Refining a nanobody against a lambda phage tail tube protein domain

The target is a lambda phage tail tube protein N-terminal domain-containing protein from a marine sediment metagenome.

Target sequence, possibly a single domain: MAVSTATIGLGTLLQRDDGASGWDTITEITNLDGPSGSLDVIDVTHMESADNYREFIAGLLDGGEVSMELQWSPQTANQLLLLTDHQARTNQNWRIVTPAAIGLTWTFSGFVTAYSPASPVDGKNTCSATIKITGKPALA

Starting nanobody, numbered sequentially: QVQLVESGGGLVQVGGSLRLSCVVSGSVSNILEMGWYRQAPGKRREMVADILNNGYIDYAGSVKGRFTISRDNAKKTSYLQMNNVKPEDTGVYYCRLIDDDDYWGQGTQVTVSS

The two are predicted to dock like this:
Amino acid sequence: MAVSTATIGLGTLLQRDDGASGWDTITEITNLDGPSGSLDVIDVTHMESADNYREFIAGLLDGGEVSMELQWSPQTANQLLLLTDHQARTNQNWRIVTPAAIGLTWTFSGFVTAYSPASPVDGKNTCSATIKITGKPALA
Amino acid sequence: QVQLVESGGGLVQVGGSLRLSCVVSGSVSNILEMGWYRQAPGKRREMVADILNNGYIDYAGSVKGRFTISRDNAKKTSYLQMNNVKPEDTGVYYCRLIDDDDYWGQGTQVTVSS
């Protein structure tokens, strides 16, 4: 009998800057993934590379994306903020707050690049959304 | 349905203390967040303090160390203890609750007099 770390996402919240030095919590999130950062490497291999191996140098870091699934309830004010940011092409400030026992908070800027309501065959109304991170996400 | 009732506002002298209470009535299933915001006349609303169901607590920089937010889950109540108040703390204080929806109270006036 073990409660796996797979339940670690319970109590994790996504928040949007409310313009008042506080945050609006995005409600009804059923899944939250990311930030999914990456590092580019640049191939600098040449004909005289040692031992005929490829050679690389580091390129730019990319903060990646945050992906989410929601139970779609567009009548709630906070879910429509995702659509509002998407349509306005807003570079919005976001925060992912883990439970206090974990004690870590991601803070980042980004654009809602996808907002996709869906009606799956099983009848539940869901929505997927994606935030593309611009600049460096901070973890503290 | 869900109602937020603030109390404890009023007149307080600079350097004094005041305790605001927000009682939640009605059926709430899972309170994700309770918070306090304030608004002075002619100014935009600003966050004062926020407490999340995962234990995280956040304060505006201007009140950190002076104000304390707490919640009593059994009474469905949040509290804002305001110590060492300053004139800039004057405003209407609103209680906020988020469960599936985002609810606001009617507000309570706090006036800091010199």
């Amino acid at each position: 009998m073990a409660v796996s770390t797979a339940t670690i996402g319970l109590g994790t919240l996504l928040q949007r800057d409310d313009g008042a030095s506080g945050w609006d919590t995005i409600t009804e999130i059923t899944n939250l993934d990311g930030p999914s950062g990456s590092l580019d490497v640049i191939d600098v291999t040449h004909m005289e590379s040692a031992d005929n191996y490829r050679e690389f140098i580091a390129g730019l870091l990319d903060g990646g994306e945050v992906s989410m699934e929601l139970q779609w309830s567009p009548q709630t004010a906070n879910q429509l903020l995702l659509l509002t940011d998407h349509q306005a092409r807003t570079n919005q400030n976001w925060r992912i707050v883990t439970p206090a026992a974990i004690g870590l908070t991601w803070t980042f800027s980004g654009f809602v690049t996808a907002y996709s309501p869906a009606s799956p065959v099983d009848g539940k109304n869901t929505c997927s959304a994606t935030i593309k991170i611009t600049g460096k996400p901070a973890l503290a | 349905q869900v109602q937020l009732v603030e109390s404890g506002g009023g007149l307080v002298q600079v350097g004094g203390s005041l305790r605001l209470s927000c009682v939640v009535s009605g059926s709430v299933s899972n309170i994700l967040e309770m918070g306090w915001y304030r608004q002075a006349p002619g100014k935009r609303r600003e966050m004062v303090a926020d407490i999340l169901n995962n234990g995280y607590i956040d304060y505006a920089g201007s009140v950190k160390g002076r104000f304390t937010i707490s919640r009593d889950n059994a009474k469905k109540t949040s509290y804002l203890q305001m110590n060492n108040v300053k004139p800039e703390d004057t405003g209407v204080y609103y209680c906020r609750l988020i469960d599936d929806d985002d609810y606001w109270g009617q507000g309570t006036q706090v006036t800091v007099s010199s």

Structures and outcomes alike are computed, with nothing measured in a lab.

1. Problem: The binder's Gly55, in CDR2, grazes target Ala100. Consider p.Gly55Tyr. Does it raise, lower, or preserve predicted binding? Solution: It lowers it sharply, and no reliable pose emerges. The loop may need glycine's backbone freedom or lack room for a ring. The starting design remains the current lead.

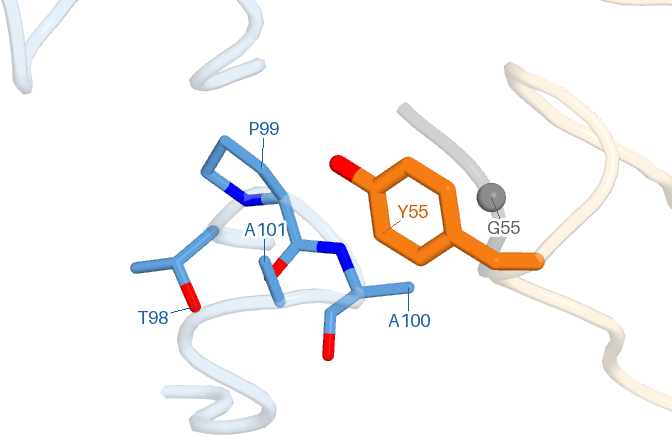
The p.Gly55Tyr replacement on the earlier pose, with the old side chain gray, the new one orange and target Thr98 to Ala101 blue. In every panel, a dashed line is a polar contact in that particular model; a bond that most other predictions lack is treated as absent in the text.

2. Problem: The binder's Arg96, in CDR3, forms a salt bridge with target Asp24 and hydrogen-bonds to the target's Trp23 backbone. Would p.Arg96Gln together with p.Gly55Tyr be a gain or a loss? Solution: A large predicted loss, with the pose uncertain. Glutamine cannot form a salt bridge, but Tyr55 alone is already damaging, so glutamine's share is unknown.

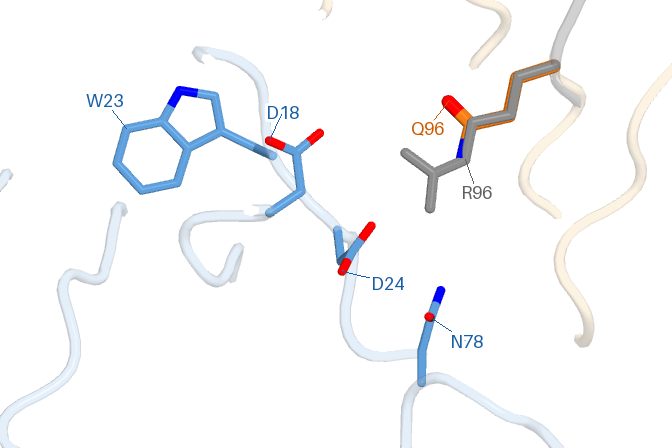
The p.Arg96Gln replacement on the earlier pose, near target Asp18, Trp23 and Asp24.

3. Problem: The binder's Tyr56, in CDR2, rests against target Val97. Sort p.Tyr56Thr into one of three bins: stronger binder, weaker binder, or no change. Solution: Stronger binder, by prediction, and now the current lead. Threonine still packs against target Val97. Elsewhere, binder Arg96 gains a salt bridge to target Asp18 and binder Tyr37 meets target Ala20, while binder Arg44 loses its hydrogen bond to the target's Gly19 backbone. The smaller side chain may let the nanobody settle more comfortably.

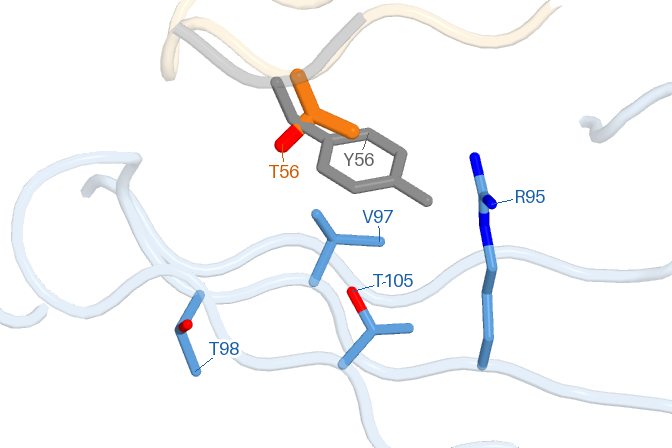
The p.Tyr56Thr replacement beside target Arg95, Val97 and Thr98.

4. Problem: The binder's Leu52, in CDR2, lies against target Leu13, Gln15 and Val97, while its Asp101, in CDR3, brushes target Gln75 and Thr76. Does a variant with p.Leu52Phe and p.Asp101Asn bind more tightly than the current lead? Solution: No, it is predicted to bind far less tightly and cannot be placed reliably. Phenylalanine may overfill a snug site, though the two replacements cannot be judged separately.

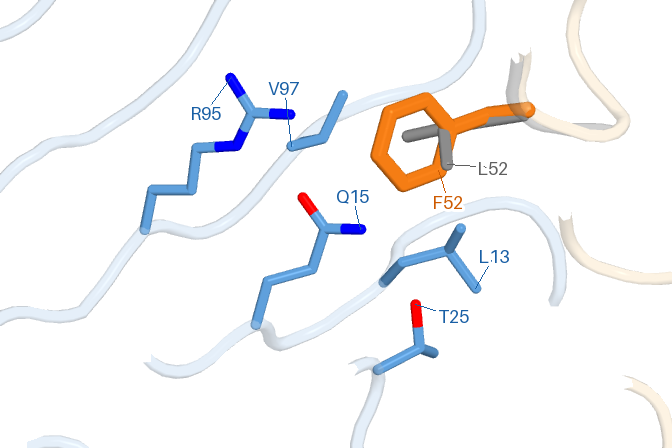
The p.Leu52Phe replacement on the earlier pose, among target Leu13, Gln15 and Val97.

5. Problem: The binder's Glu33, in CDR1, hydrogen-bonds to target Thr25. Its Asn54, in CDR2, hydrogen-bonds to the target backbone at Gly11, Val97, Thr98 and Ala100 and touches target Pro99. Classify p.Glu33Tyr with p.Asn54Val as affinity-enhancing, affinity-reducing, or neutral. Solution: Strongly affinity-reducing in the model, with no dependable pose. Valine's side chain cannot hydrogen-bond and tyrosine is much bulkier than glutamate, so either could be responsible.

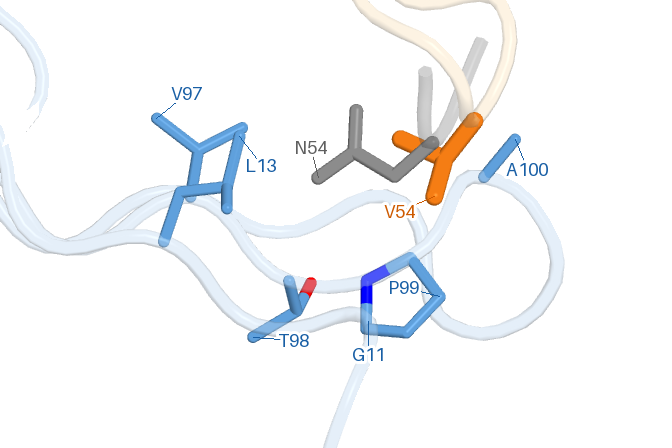
The p.Asn54Val replacement on the earlier pose, near target Gly11 and Val97 to Ala100.

6. Problem: The binder's Ile98, in CDR3, sits against target Thr25. Does p.Ile98Leu strengthen the binder's hold? Solution: No, predicted binding gets much weaker and the pose becomes doubtful. One packing contact hardly explains so large an effect. Perhaps isoleucine's branch close to the backbone helps shape the loop.

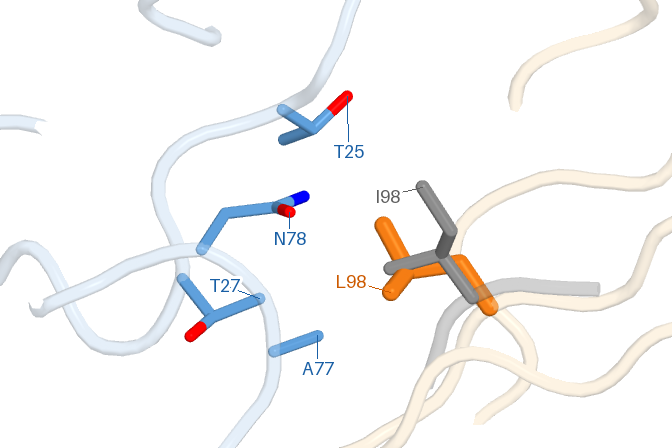
The p.Ile98Leu replacement near target Thr25, Thr27 and Asn78.

7. Problem: In the current lead, binder Arg96 pairs with target Asp18 and Asp24 and hydrogen-bonds to the target's Trp23 backbone. Consider p.Arg96Ile. Does it raise, lower, or preserve predicted binding? Solution: It lowers it greatly, leaving no trustworthy pose. A short hydrocarbon side chain offers neither charge nor hydrogen bonds, probably leaving both aspartates without their partner.

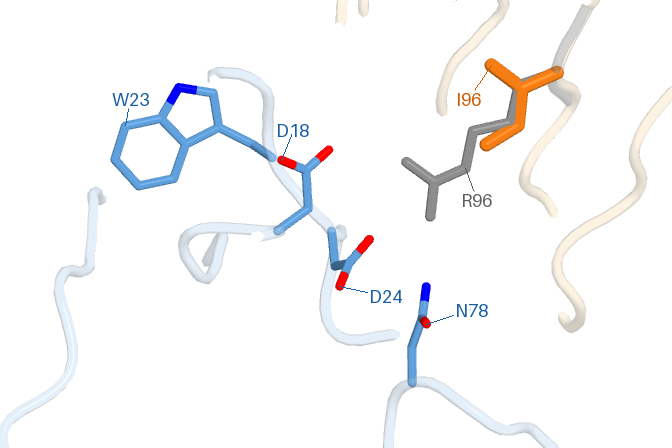
The p.Arg96Ile replacement on the earlier pose, near target Asp18, Trp23 and Asp24.

8. Problem: Would p.Arg96Tyr, replacing the same link to target Asp18, Trp23 and Asp24, be a gain or a loss? Solution: A heavy predicted loss, again without a clear pose. Tyrosine has reach and a hydroxyl, which suggests that size and a hydrogen-bond donor cannot substitute for positive charge here.

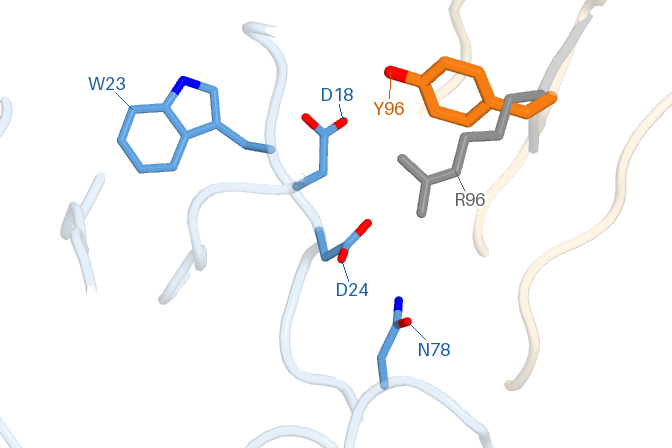
The p.Arg96Tyr replacement on the earlier pose, facing target Asp18, Trp23 and Asp24.

9. Problem: The binder's Asp102, in CDR3, puts a negative charge near target Asp24, one of binder Arg96's partners. Sort the combination of p.Arg96Tyr and p.Asp102His as a stronger binder, a weaker binder, or no change. Solution: A much weaker binder in the model, with an unresolved pose. Histidine might ease the repulsion, but it does not rescue Tyr96, and its effect alone is unknown.

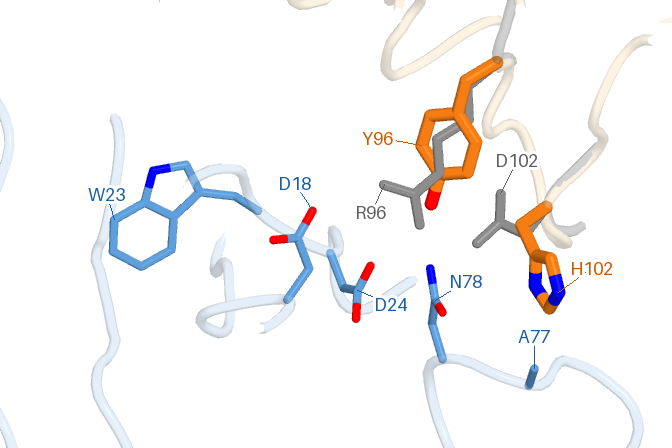
The p.Arg96Tyr and p.Asp102His replacements on the earlier pose, near target Asp18, Asp24 and Asn78.

10. Problem: Binder Gly55 skims target Ala100, and binder Arg96 bridges target Asp18 and Asp24. Does a variant with p.Gly55Pro and p.Arg96Gly bind more tightly than the current lead? Solution: No, far less tightly by prediction, and its placement is uncertain. Proline restricts the CDR2 backbone while glycine removes the CDR3 side chain that makes the salt bridges. Either might be enough.

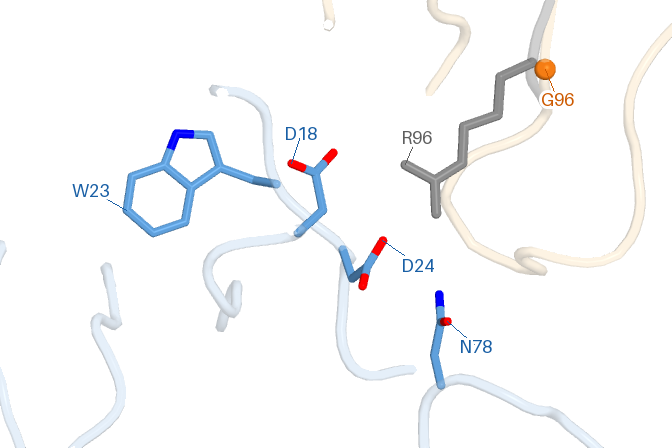
The p.Arg96Gly replacement on the earlier pose, near target Asp18, Trp23 and Asp24.

11. Problem: The binder's Asn53, in CDR2, makes only glancing contact with target Leu13. Classify p.Asn53Lys as affinity-enhancing, affinity-reducing, or neutral. Solution: About neutral in the prediction, so the current lead stays. Lysine finds no consistent partner on the target, suggesting that this position lies at the interface's rim.

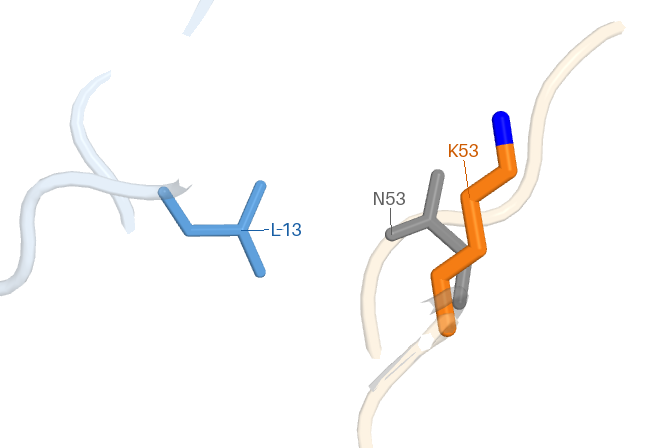
The p.Asn53Lys replacement near target Leu13.

12. Problem: Binder Asn53 grazes target Leu13, and binder Asp100, in CDR3, lies near the like-charged target Glu28. Does p.Asn53Ile with p.Asp100Arg strengthen the binder's hold? Solution: Yes, it strengthens predicted binding, and both replacements enter the current lead. Arg100 packs against target Glu28, forms a salt bridge with it, hydrogen-bonds to target Ser73 and makes a backbone hydrogen bond with target Thr27. Ile53 still only brushes target Leu13. Turning repulsion into attraction is the likelier explanation, although neither replacement is tested alone.

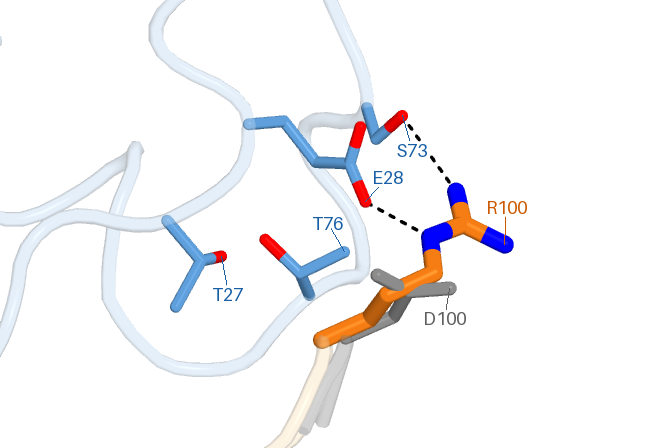
The p.Asp100Arg replacement among target Thr27, Glu28, Ser73 and Thr76.

13. Problem: The binder's Thr56 leans on target Val97. Consider p.Thr56Phe. Does it raise, lower, or preserve predicted binding? Solution: It lowers it, so threonine stays. Phenylalanine also contacts target Val97. Binder Leu32 gains packing with target Thr27, and binder Asn54 gains backbone hydrogen bonds at target Val97 and Ala100. However, binder Glu33, Ile98 and Arg100 lose their links to target Gln15, Thr25 and Thr27, respectively. Since tyrosine also trails threonine, a ring here may tilt the binder unfavorably.

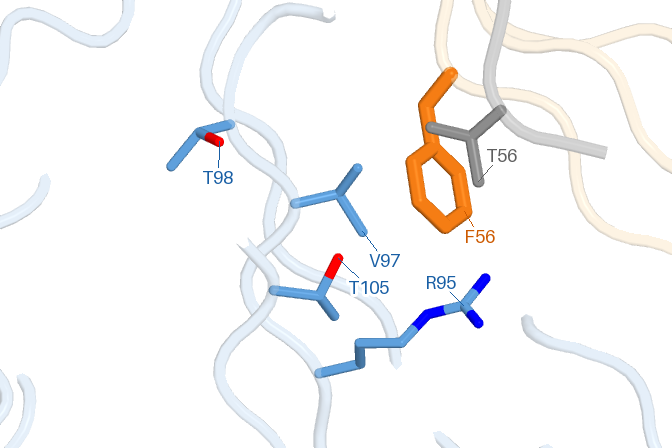
The p.Thr56Phe replacement beside target Arg95, Val97 and Thr98.

14. Problem: Binder Glu33 now hydrogen-bonds to target Gln15 and Thr25. Would p.Glu33Tyr by itself be a gain or a loss? Solution: A large predicted loss, with no convincing pose. The rigid ring probably cannot fit where the slimmer glutamate reaches both partners. This replacement could also account for round 5, leaving valine's effect at binder position 54 open.

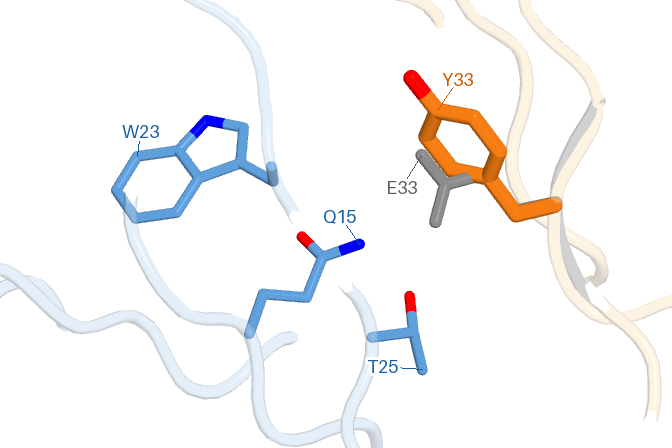
The p.Glu33Tyr replacement on the earlier pose, near target Gln15, Trp23 and Thr25.

15. Problem: Starting again from binder Glu33 and its bonds to target Gln15 and Thr25, sort p.Glu33Gln as a stronger binder, a weaker binder, or no change. Solution: A stronger binder in the model, which becomes the current lead. Glutamine keeps both hydrogen bonds and adds one to the target's Trp23 backbone. The likely reason is that its amide, unlike a carboxylate, can donate to a backbone carbonyl while occupying nearly the same space.

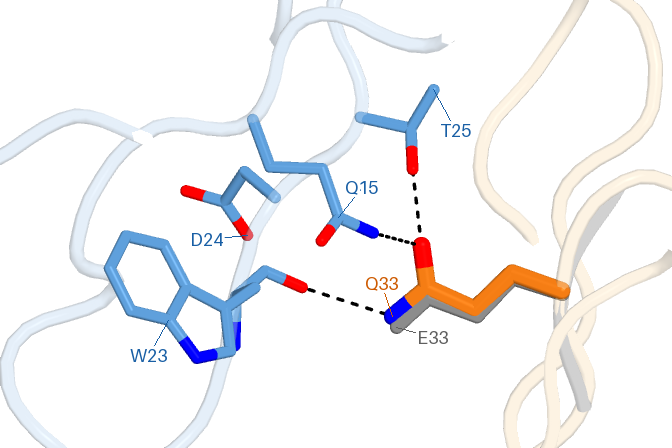
The p.Glu33Gln replacement beside target Gln15, Trp23 and Thr25.

16. Problem: Binder Gln33 hydrogen-bonds to target Gln15, Trp23 and Thr25, while binder Arg96 engages target Asp18, Trp23 and Asp24. Does a variant with p.Gln33Arg and p.Arg96Pro bind more tightly than the current lead? Solution: No, it is expected to bind much less tightly, and no credible pose appears. Proline cannot make the salt bridges, and arginine may be too long for position 33, but their effects are not separated.

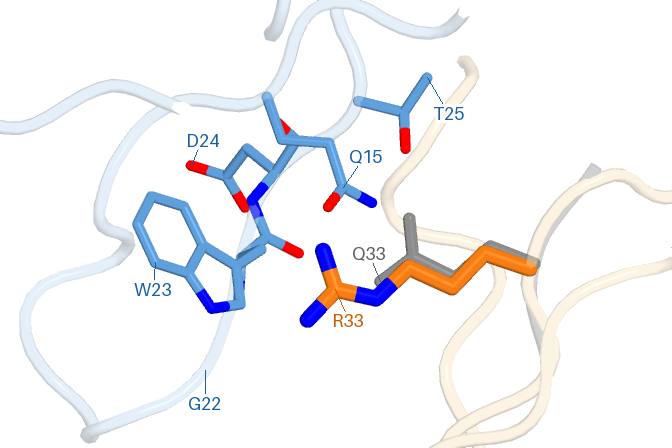
The p.Gln33Arg replacement on the earlier pose, near target Gln15, Trp23 and Thr25.

The best design overall comes from round 15 and carries p.Glu33Gln, p.Asn53Ile, p.Tyr56Thr and p.Asp100Arg. It has a confidently modelled interface and is predicted to bind far better than the starting nanobody.

Final sequence: QVQLVESGGGLVQVGGSLRLSCVVSGSVSNILQMGWYRQAPGKRREMVADILINGTIDYAGSVKGRFTISRDNAKKTSYLQMNNVKPEDTGVYYCRLIDRDDYWGQGTQVTVSS

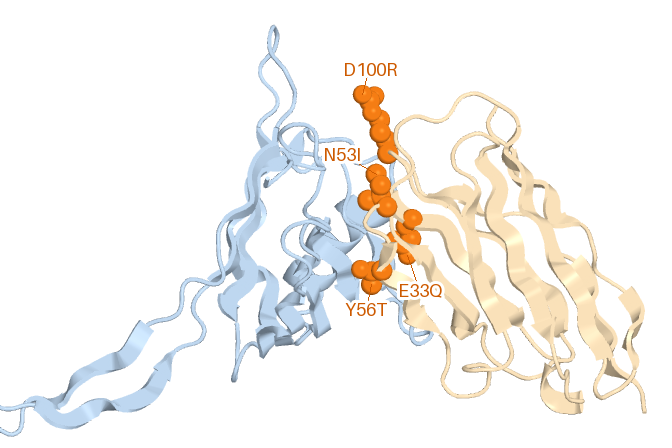
The final complex, with the target pale blue, the binder pale orange and side chains that differ from the start as orange spheres.

Against this target, the predictions favor positive charge facing the acidic residues: binder Arg96 at target Asp18 and Asp24 and, less certainly, binder Arg100 at target Glu28. They favor a neutral amide at binder position 33, reaching target Gln15, Trp23 and Thr25. For packing, they favor threonine over a ring at binder position 56 and isoleucine over leucine at 98, while position 53 seems tolerant.

The modelled interface also rests on binder Leu52 against target Leu13, Gln15 and Val97, binder Asn54 at the target's Thr98 backbone, and binder Asp58 paired with target Arg95. The framework's Tyr37 and Met47 cover target Asp18 and Ala20 to Gly22. None of these five is replaced alone, so their ideal side chains remain unsettled. The predictions argue for keeping binder Gly55, and against aromatic rings at binder positions 33, 55 and 56 or any loss of arginine at 96.